Engineer: The target is a SnoaL-like domain-containing protein from leotiomyceta, possibly just one domain of it: MGSAHPPKEDSIVAFEQVLPELKKTLVHLRHDYNKHEPEYFAAVENLSDHDLVGFSADNFESVRAATSAYGIHLFGKLRIPAMSDPSGPAYVHFRIFIGGGDEPPKLHCIHTEERDDPSGGKTYKAIFTKDDELEWFDT

The starting minibinder is: SEEERNALGFASFPFDEAYEAGRAAGRLPTEADMLRAIDRYSGFLDEEDVEANAPRYIEYFRRRLRRLQ

A model of the two together, with the target as the first chain:
């Protein structure tokens, strides 16, 4: 993956085009996960849907690009303004596909992470901290 | 390396754009076609990464162009 950087105009325009779908997807994702796997969204369990998706392009703080023969994958870091502690869980990681030509950007996914804990258990999260780096994710 | 893999993936994508530009004009693609394609999509990338990898993009183009001839 390329270096993390503040999004430039092209990435901001792409983000704004997927923003309505991103908000809808995030609300649905929290709802679905809370049925059986509530740990993923525990950090934002007390936010209304409105506060959960109260972000705009100003909250798109960092991006990394991964490129292929088929296009550009953008991995973005998005702050949830309603989360008042910027050093705590306050960020969503999302992925956009740029296919080239006149094709609109496509929201690929919002990241939900399952990670093996060195102590032997697992951690589950969809809300990240400022210091969590953007990594490659498929889901 | 991850940097090399990422640079190779990017070079392949603009090459297809440059190739189509040449085809539409009834000729082989040129380095100018490749540079325009790179410029079109580089706005999604970190600028220092683009500058560091520019020689790789052009070398990739030259290899692909040799295969067409």
């Amino acid at each position: 993956m390329g270096s993390a950087h503040p999004p430039k105009e092209d990435s901001i325009v792409a983000f704004e085009q997927v923003l309505p779908e991103l908000k809808k997807t995030l609300v649905h994702l929290r709802h679905d996960y809370n049925k059986h796997e509530p740990e993923y969204f525990a950090a934002v369990e007390n936010l209304s849907d409105h506060d959960l998706v109260g972000f705009s392009a100003d909250n798109f703080e960092s991006v990394r690009a991964a490129t292929s023969a088929y296009g550009i994958h953008l991995f973005g870091k998005l702050r949830i303004p309603a989360m008042s502690d910027p050093s705590g869980p306050a960020y969503v990681h999302f992925r956009i596909f740029i296919g080239g030509g006149d094709e609109p950007p496509k929201l690929h996914c919002i990241h939900t992470e399952e990670r093996d804990d060195p102590s032997g258990g697992k951690t589950y999260k969809a809300i990240f901290t400022k210091d969590d780096e953007l990594e490659w994710f498929d889901t | 390396s991850e940097e090399e893999r990422n640079a190779l993936g990017f070079a392949s994508f603009p090459f297809d754009e440059a190739y189509e530009a040449g085809r539409a004009a009834g000729r082989l693609p040129t380095e100018a076609d490749m540079l325009r394609a790179i410029d079109r999509y580089s706005g999604f990338l970190d600028e220092e990464d683009v500058e560091a990898n520019a020689p790789r993009y052009i070398e990739y183009f030259r290899r692909r162009l040799r295969r067409l001839q």

Analyst: All structures and binding effects here are computed, not measured, and may be mistaken.

Engineer: After G43→H/L45→P, does the binder bind the target more or less avidly?

Analyst: Far less avidly, the prediction says. Binder G43, in helix 2, lightly brushes target K8, D10 and S11, and the backbone of loop residue L45 hydrogen-bonds to K8. The variant has no reliable pose. Histidine may crowd the site, or proline may distort the loop, so the starting design stays the reference.

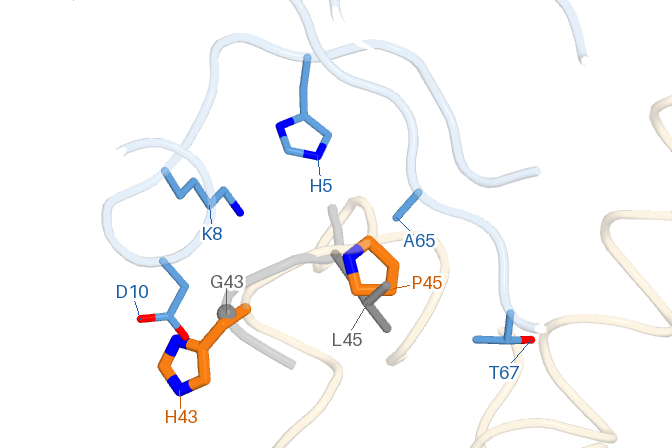
G43→H/L45→P near target H5, K8, D10, A65 and T67, with old side chains gray, new ones orange and target residues blue. Only one of the repeated predictions is pictured each time, with dashes for its possible hydrogen bonds; some don't hold up in repeat predictions, and the text doesn't count them.

Engineer: Would the D16→N/E17→Q variant bind less well than the reference?

Analyst: No, it is predicted to bind better, and becomes the reference. In helix 1, D16 only grazes target A69, whereas N16 hydrogen-bonds to its backbone, plausibly because an amide can donate a hydrogen bond and a carboxylate cannot. Q17 gives up a faint touch on target G101, and backbone bonds to target T67 and K8 disappear elsewhere. Either mutation could account for the gain.

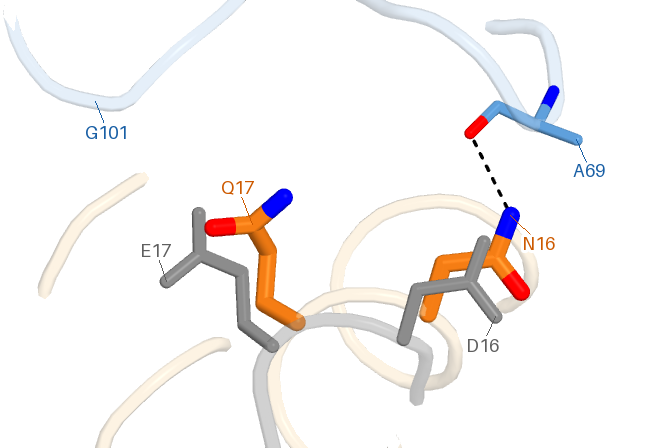
D16→N/E17→Q beside target A69 and G101.

Engineer: Rate E2→L/F13→E: helps, hurts, or neutral?

Analyst: It hurts badly in the prediction. In helix 1, F13 lies against target A69, Y70, G71 and I72, while E13 hardly reaches A69. Position 2 loses only faint contacts, though binder N6 also lets go of target M1, and N16 of A69. Replacing a well-packed ring with a charge is the likelier cause.

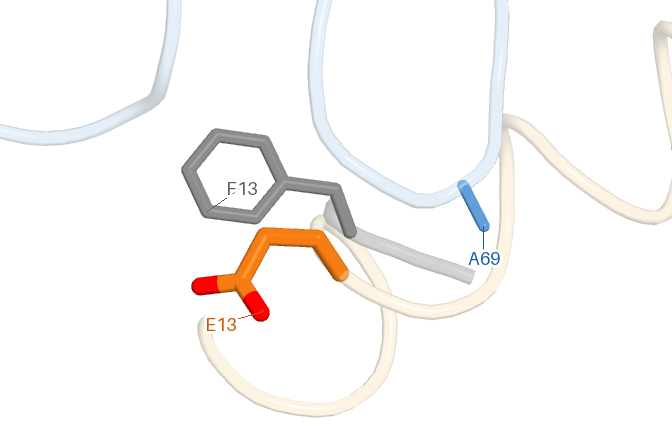
F13→E near target A69, with the old binder laid onto the new pose.

Engineer: Would N16→Y/D46→L bind better or worse than the reference?

Analyst: Much worse, by the calculation. Y16 rests on target A69 without asparagine's hydrogen bond. In the binder's loop, D46 touches target S3 and H5, but L46 keeps only H5. Binder N6 also loses its bond to target M1. Greasy contact may be a poor substitute for polar contact here, though the two mutations cannot be separated.

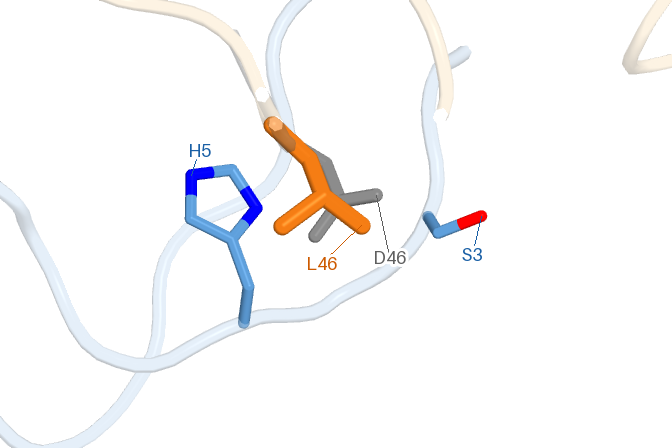
D46→L beside target S3 and H5.

Engineer: Does S12→A make the binder more or less avid?

Analyst: Apparently neither; predicted binding looks unchanged, and S12 stays. This helix 1 serine sits against target A69 and hydrogen-bonds to its backbone. Alanine keeps the packing alone, while binder F10 regains a backbone bond to target T67. The hydroxyl seems dispensable.

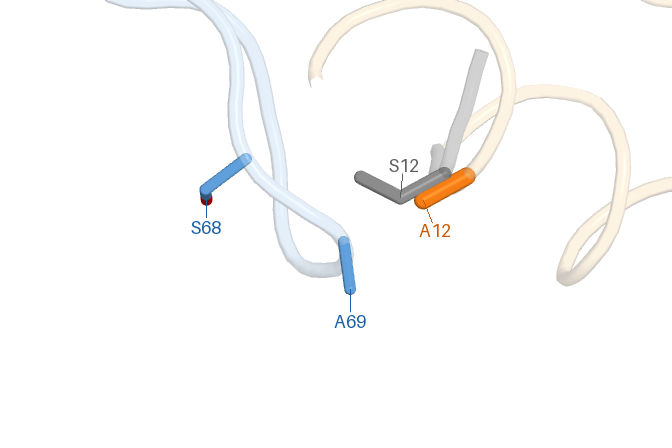
S12→A beside target S68 and A69.

Engineer: Would L35→R/D46→S bind less well than the reference?

Analyst: No, the model has it binding better, so both mutations carry forward. Position 35, in helix 2, makes no lasting target contact with either side chain. S46 keeps target H5 but leaves S3, and binder F10 gains a backbone bond to target T67. Both mutations make the binder less negative, which might suit the target's acidic residues, but the contacts offer no clear explanation.

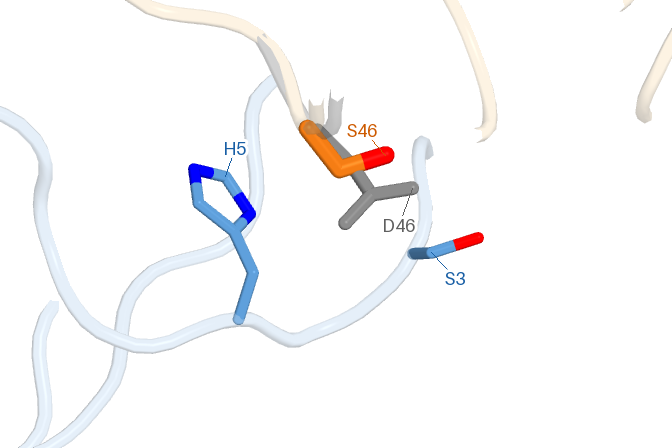
D46→S beside target S3 and H5.

Engineer: How does G9→I/E47→Y rate: helpful, harmful or neutral?

Analyst: Harmful, as predicted binding weakens. In helix 1, G9 skims target T67 and S68, while I9 packs against T67 and bonds to it through the backbone. However, binder S12 loses its hold on target A69, perhaps pushed off by the added bulk. In helix 3, Y47 still touches target K8 but cannot form E47's salt bridge. Either loss could outweigh the new contact.

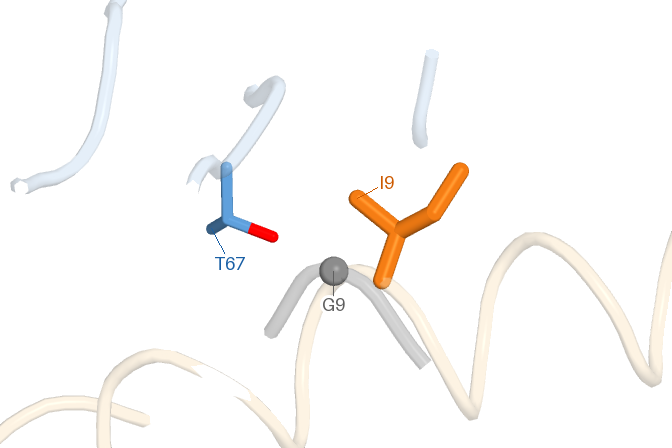
G9→I beside target T67.

Engineer: Is N16→S/D49→S better or worse than the reference?

Analyst: Its computed binding is far worse. S16 preserves the hydrogen bond to target A69, although binder F13 shifts from A69 toward target G100. In helix 3, D49 hydrogen-bonds to both the backbone and side chain of target S3, whereas the shorter, uncharged S49 holds nothing steadily. That makes position 49 a suspect, without clearing position 16.

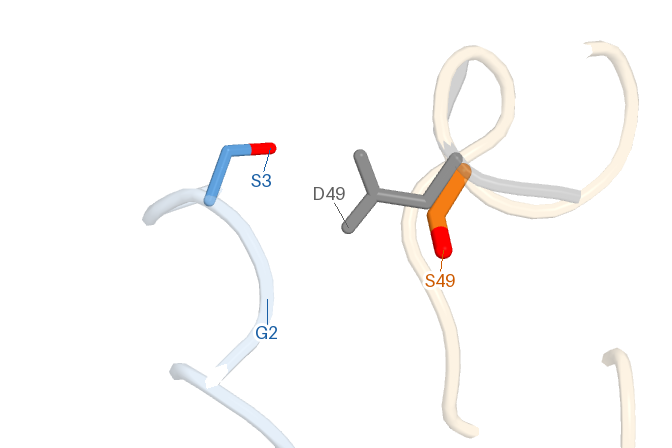
D49→S near target G2 and S3.

Engineer: With L45→G/D49→E, is binding more or less avid?

Analyst: Much less avid, the model suggests. The reference links L45's backbone to target K8 and D49 to target S3, but this variant cannot be placed with confidence. Glycine may loosen the binder's loop, or the longer glutamate may fit poorly beside S3.

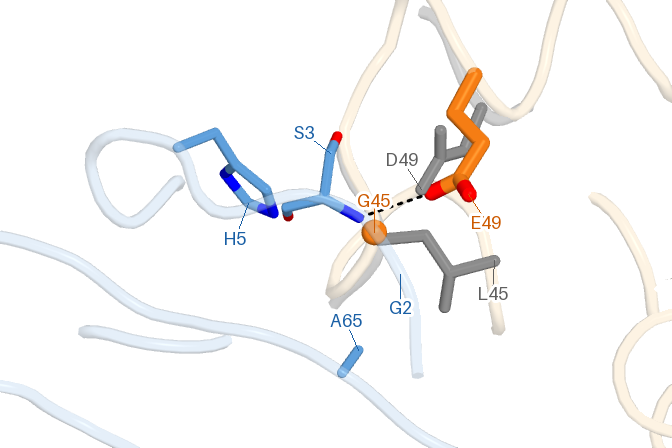
L45→G/D49→E near target G2, S3, H5 and A65.

Engineer: Would F13→L/F44→V bind less well than the reference?

Analyst: Yes, far less well in the prediction. F13 covers target A69 through I72, plus G99. F44, in helix 2, nestles among target D10, S11, I72, L74 and I98. With both rings gone, no dependable pose emerges. The replacements are still hydrophobic, so size and shape probably matter at one or both sites.

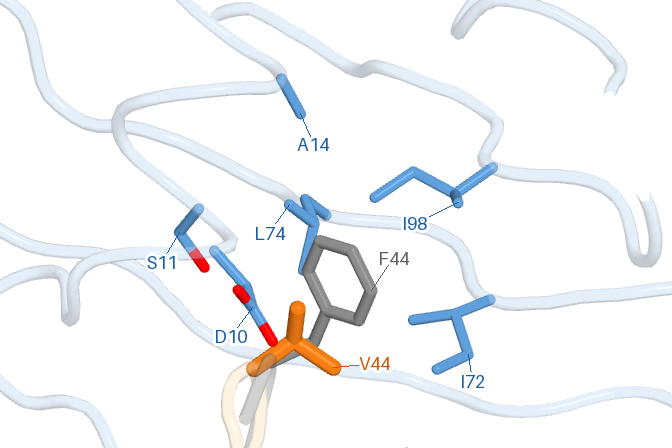
F44→V among target D10, S11, A14, I72, L74 and I98.

Engineer: Does N16→V/D49→T help, hurt, or do neither?

Analyst: It is predicted to hurt greatly. Valine cannot reproduce N16's side-chain bond to target A69, and threonine lacks the carboxylate that D49 offers target S3. Both are also beta-branched, which helices tend to dislike. The pose is too uncertain to show which effect matters.

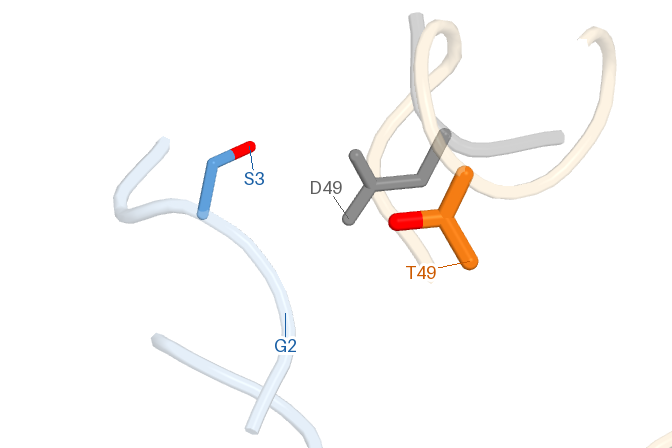
D49→T near target G2 and S3.

Engineer: Would N16→Q/F44→V bind better or worse than the reference?

Analyst: Far worse, as modelled, again without a trustworthy pose. Glutamine keeps the amide N16 uses at target A69, but on a longer arm. Valine probably underfills F44's site by target I72, L74 and I98. Both variants carrying V44 fare badly, which implicates it, though neither tests it alone.

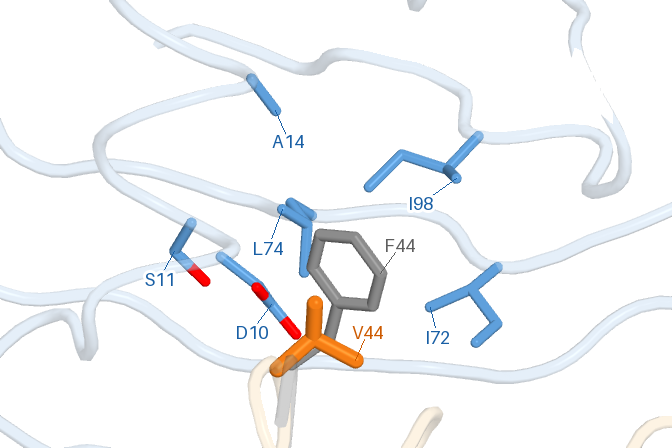
F44→V with target D10, S11, A14, I72, L74 and I98 around it.

Engineer: After P14→V, does the binder hold the target more or less avidly?

Analyst: More avidly, the prediction suggests, and this becomes the reference. Neither residue at this helix 1 position touches the target steadily. Yet binder N6 trades its hydrogen bond to target M1 for bonds to the backbone of A65 and T67, while S12 loses its bond to A69. Proline disrupts helical hydrogen bonding, so removing it may let the helix settle better against the target's strand.

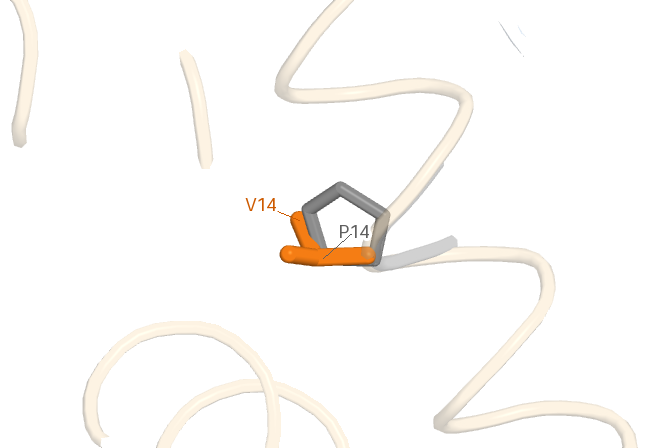
P14→V, with no target residue close enough to be drawn.

Engineer: Would Q17→S bind less well than the reference?

Analyst: No, it is expected to bind about as well, and Q17 stays. This helix 1 glutamine only brushes target G99 and G101, and serine makes no steady contact. Binder D49 picks up packing against target S3. Position 17 appears to contribute little directly.

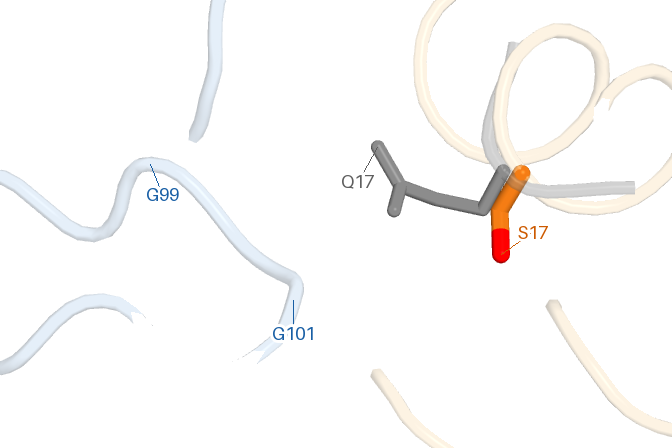
Q17→S near target G99 and G101.

Engineer: Rate S46→A/D49→E: helps, hurts, or neutral?

Analyst: Neutral in the prediction, so the reference stands. A46 rests on target H5 as serine does. E49 loses the bonds to target S3 and just grazes G2, and binder N6 loses its bond to target A65. The S3 bonds therefore look dispensable here; negative charge may matter more at position 49. This also points toward glycine as the problem in L45→G/D49→E, although that trial uses an earlier reference.

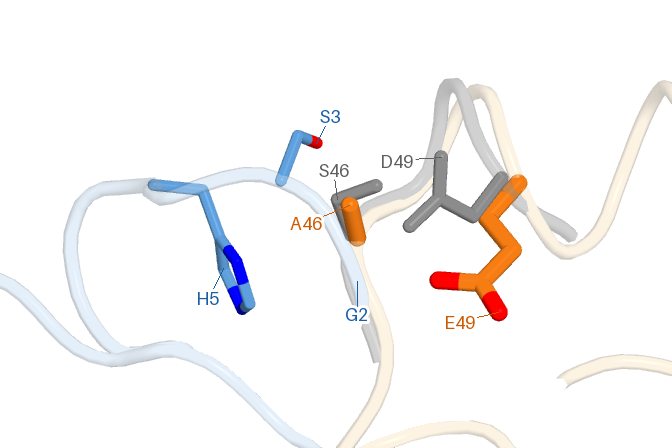
S46→A/D49→E near target G2, S3 and H5.

Engineer: Would F13→V/Y41→R bind better or worse than the reference?

Analyst: Much worse, by prediction. V13 keeps target A69 and G71 but loses Y70, I72, G99 and G100. In helix 2, Y41 packs against target I72 and G100 and hydrogen-bonds to G101's backbone, whereas R41 only bonds to G99's backbone. Binder N6, N16 and R40 lose hydrogen bonds too. Removing both rings from I72 plausibly undermines the middle of the interface.

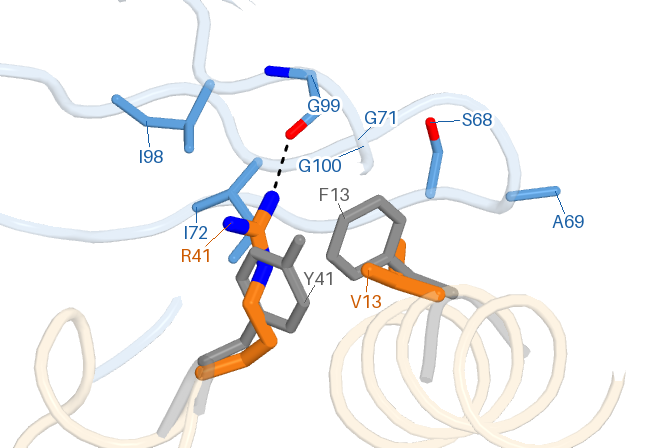
F13→V/Y41→R near target S68, A69, G71, I72, I98, G99 and G100.

Engineer: Which design comes out best overall?

Analyst: The one carrying P14→V/D16→N/E17→Q/L35→R/D46→S. It is predicted to bind far better than the start, with a confidently modelled interface: SEEERNALGFASFVFNQAYEAGRAAGRLPTEADMRRAIDRYSGFLSEEDVEANAPRYIEYFRRRLRRLQ

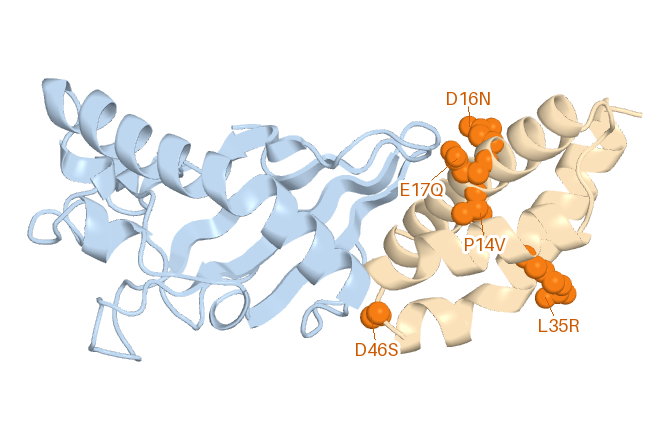
The final complex, with the target pale blue, the binder pale orange and side chains that differ from the start as orange spheres.

Engineer: What does this target want from a binder?

Analyst: The predictions favor aromatic side chains at binder positions 13, 41 and 44, gathered around target I72, with F10 alongside. Around them, they favor polar groups that meet the target's backbone: N6 at A65 and T67, N16 at A69, and R40 and Y41 at G101. Toward the target's N-terminus, they favor keeping G43 and L45, a small residue at 46 against H5, glutamate at 47 near K8, and an acid at 49. Valine is preferred to proline at 14, while 12 and 17 tolerate the small replacements tried.

The changes to avoid are shrinking or charging the aromatics, putting proline or glycine at 45, and removing the acid at 49. Each of those appears only alongside another mutation, so these cautions remain inferences.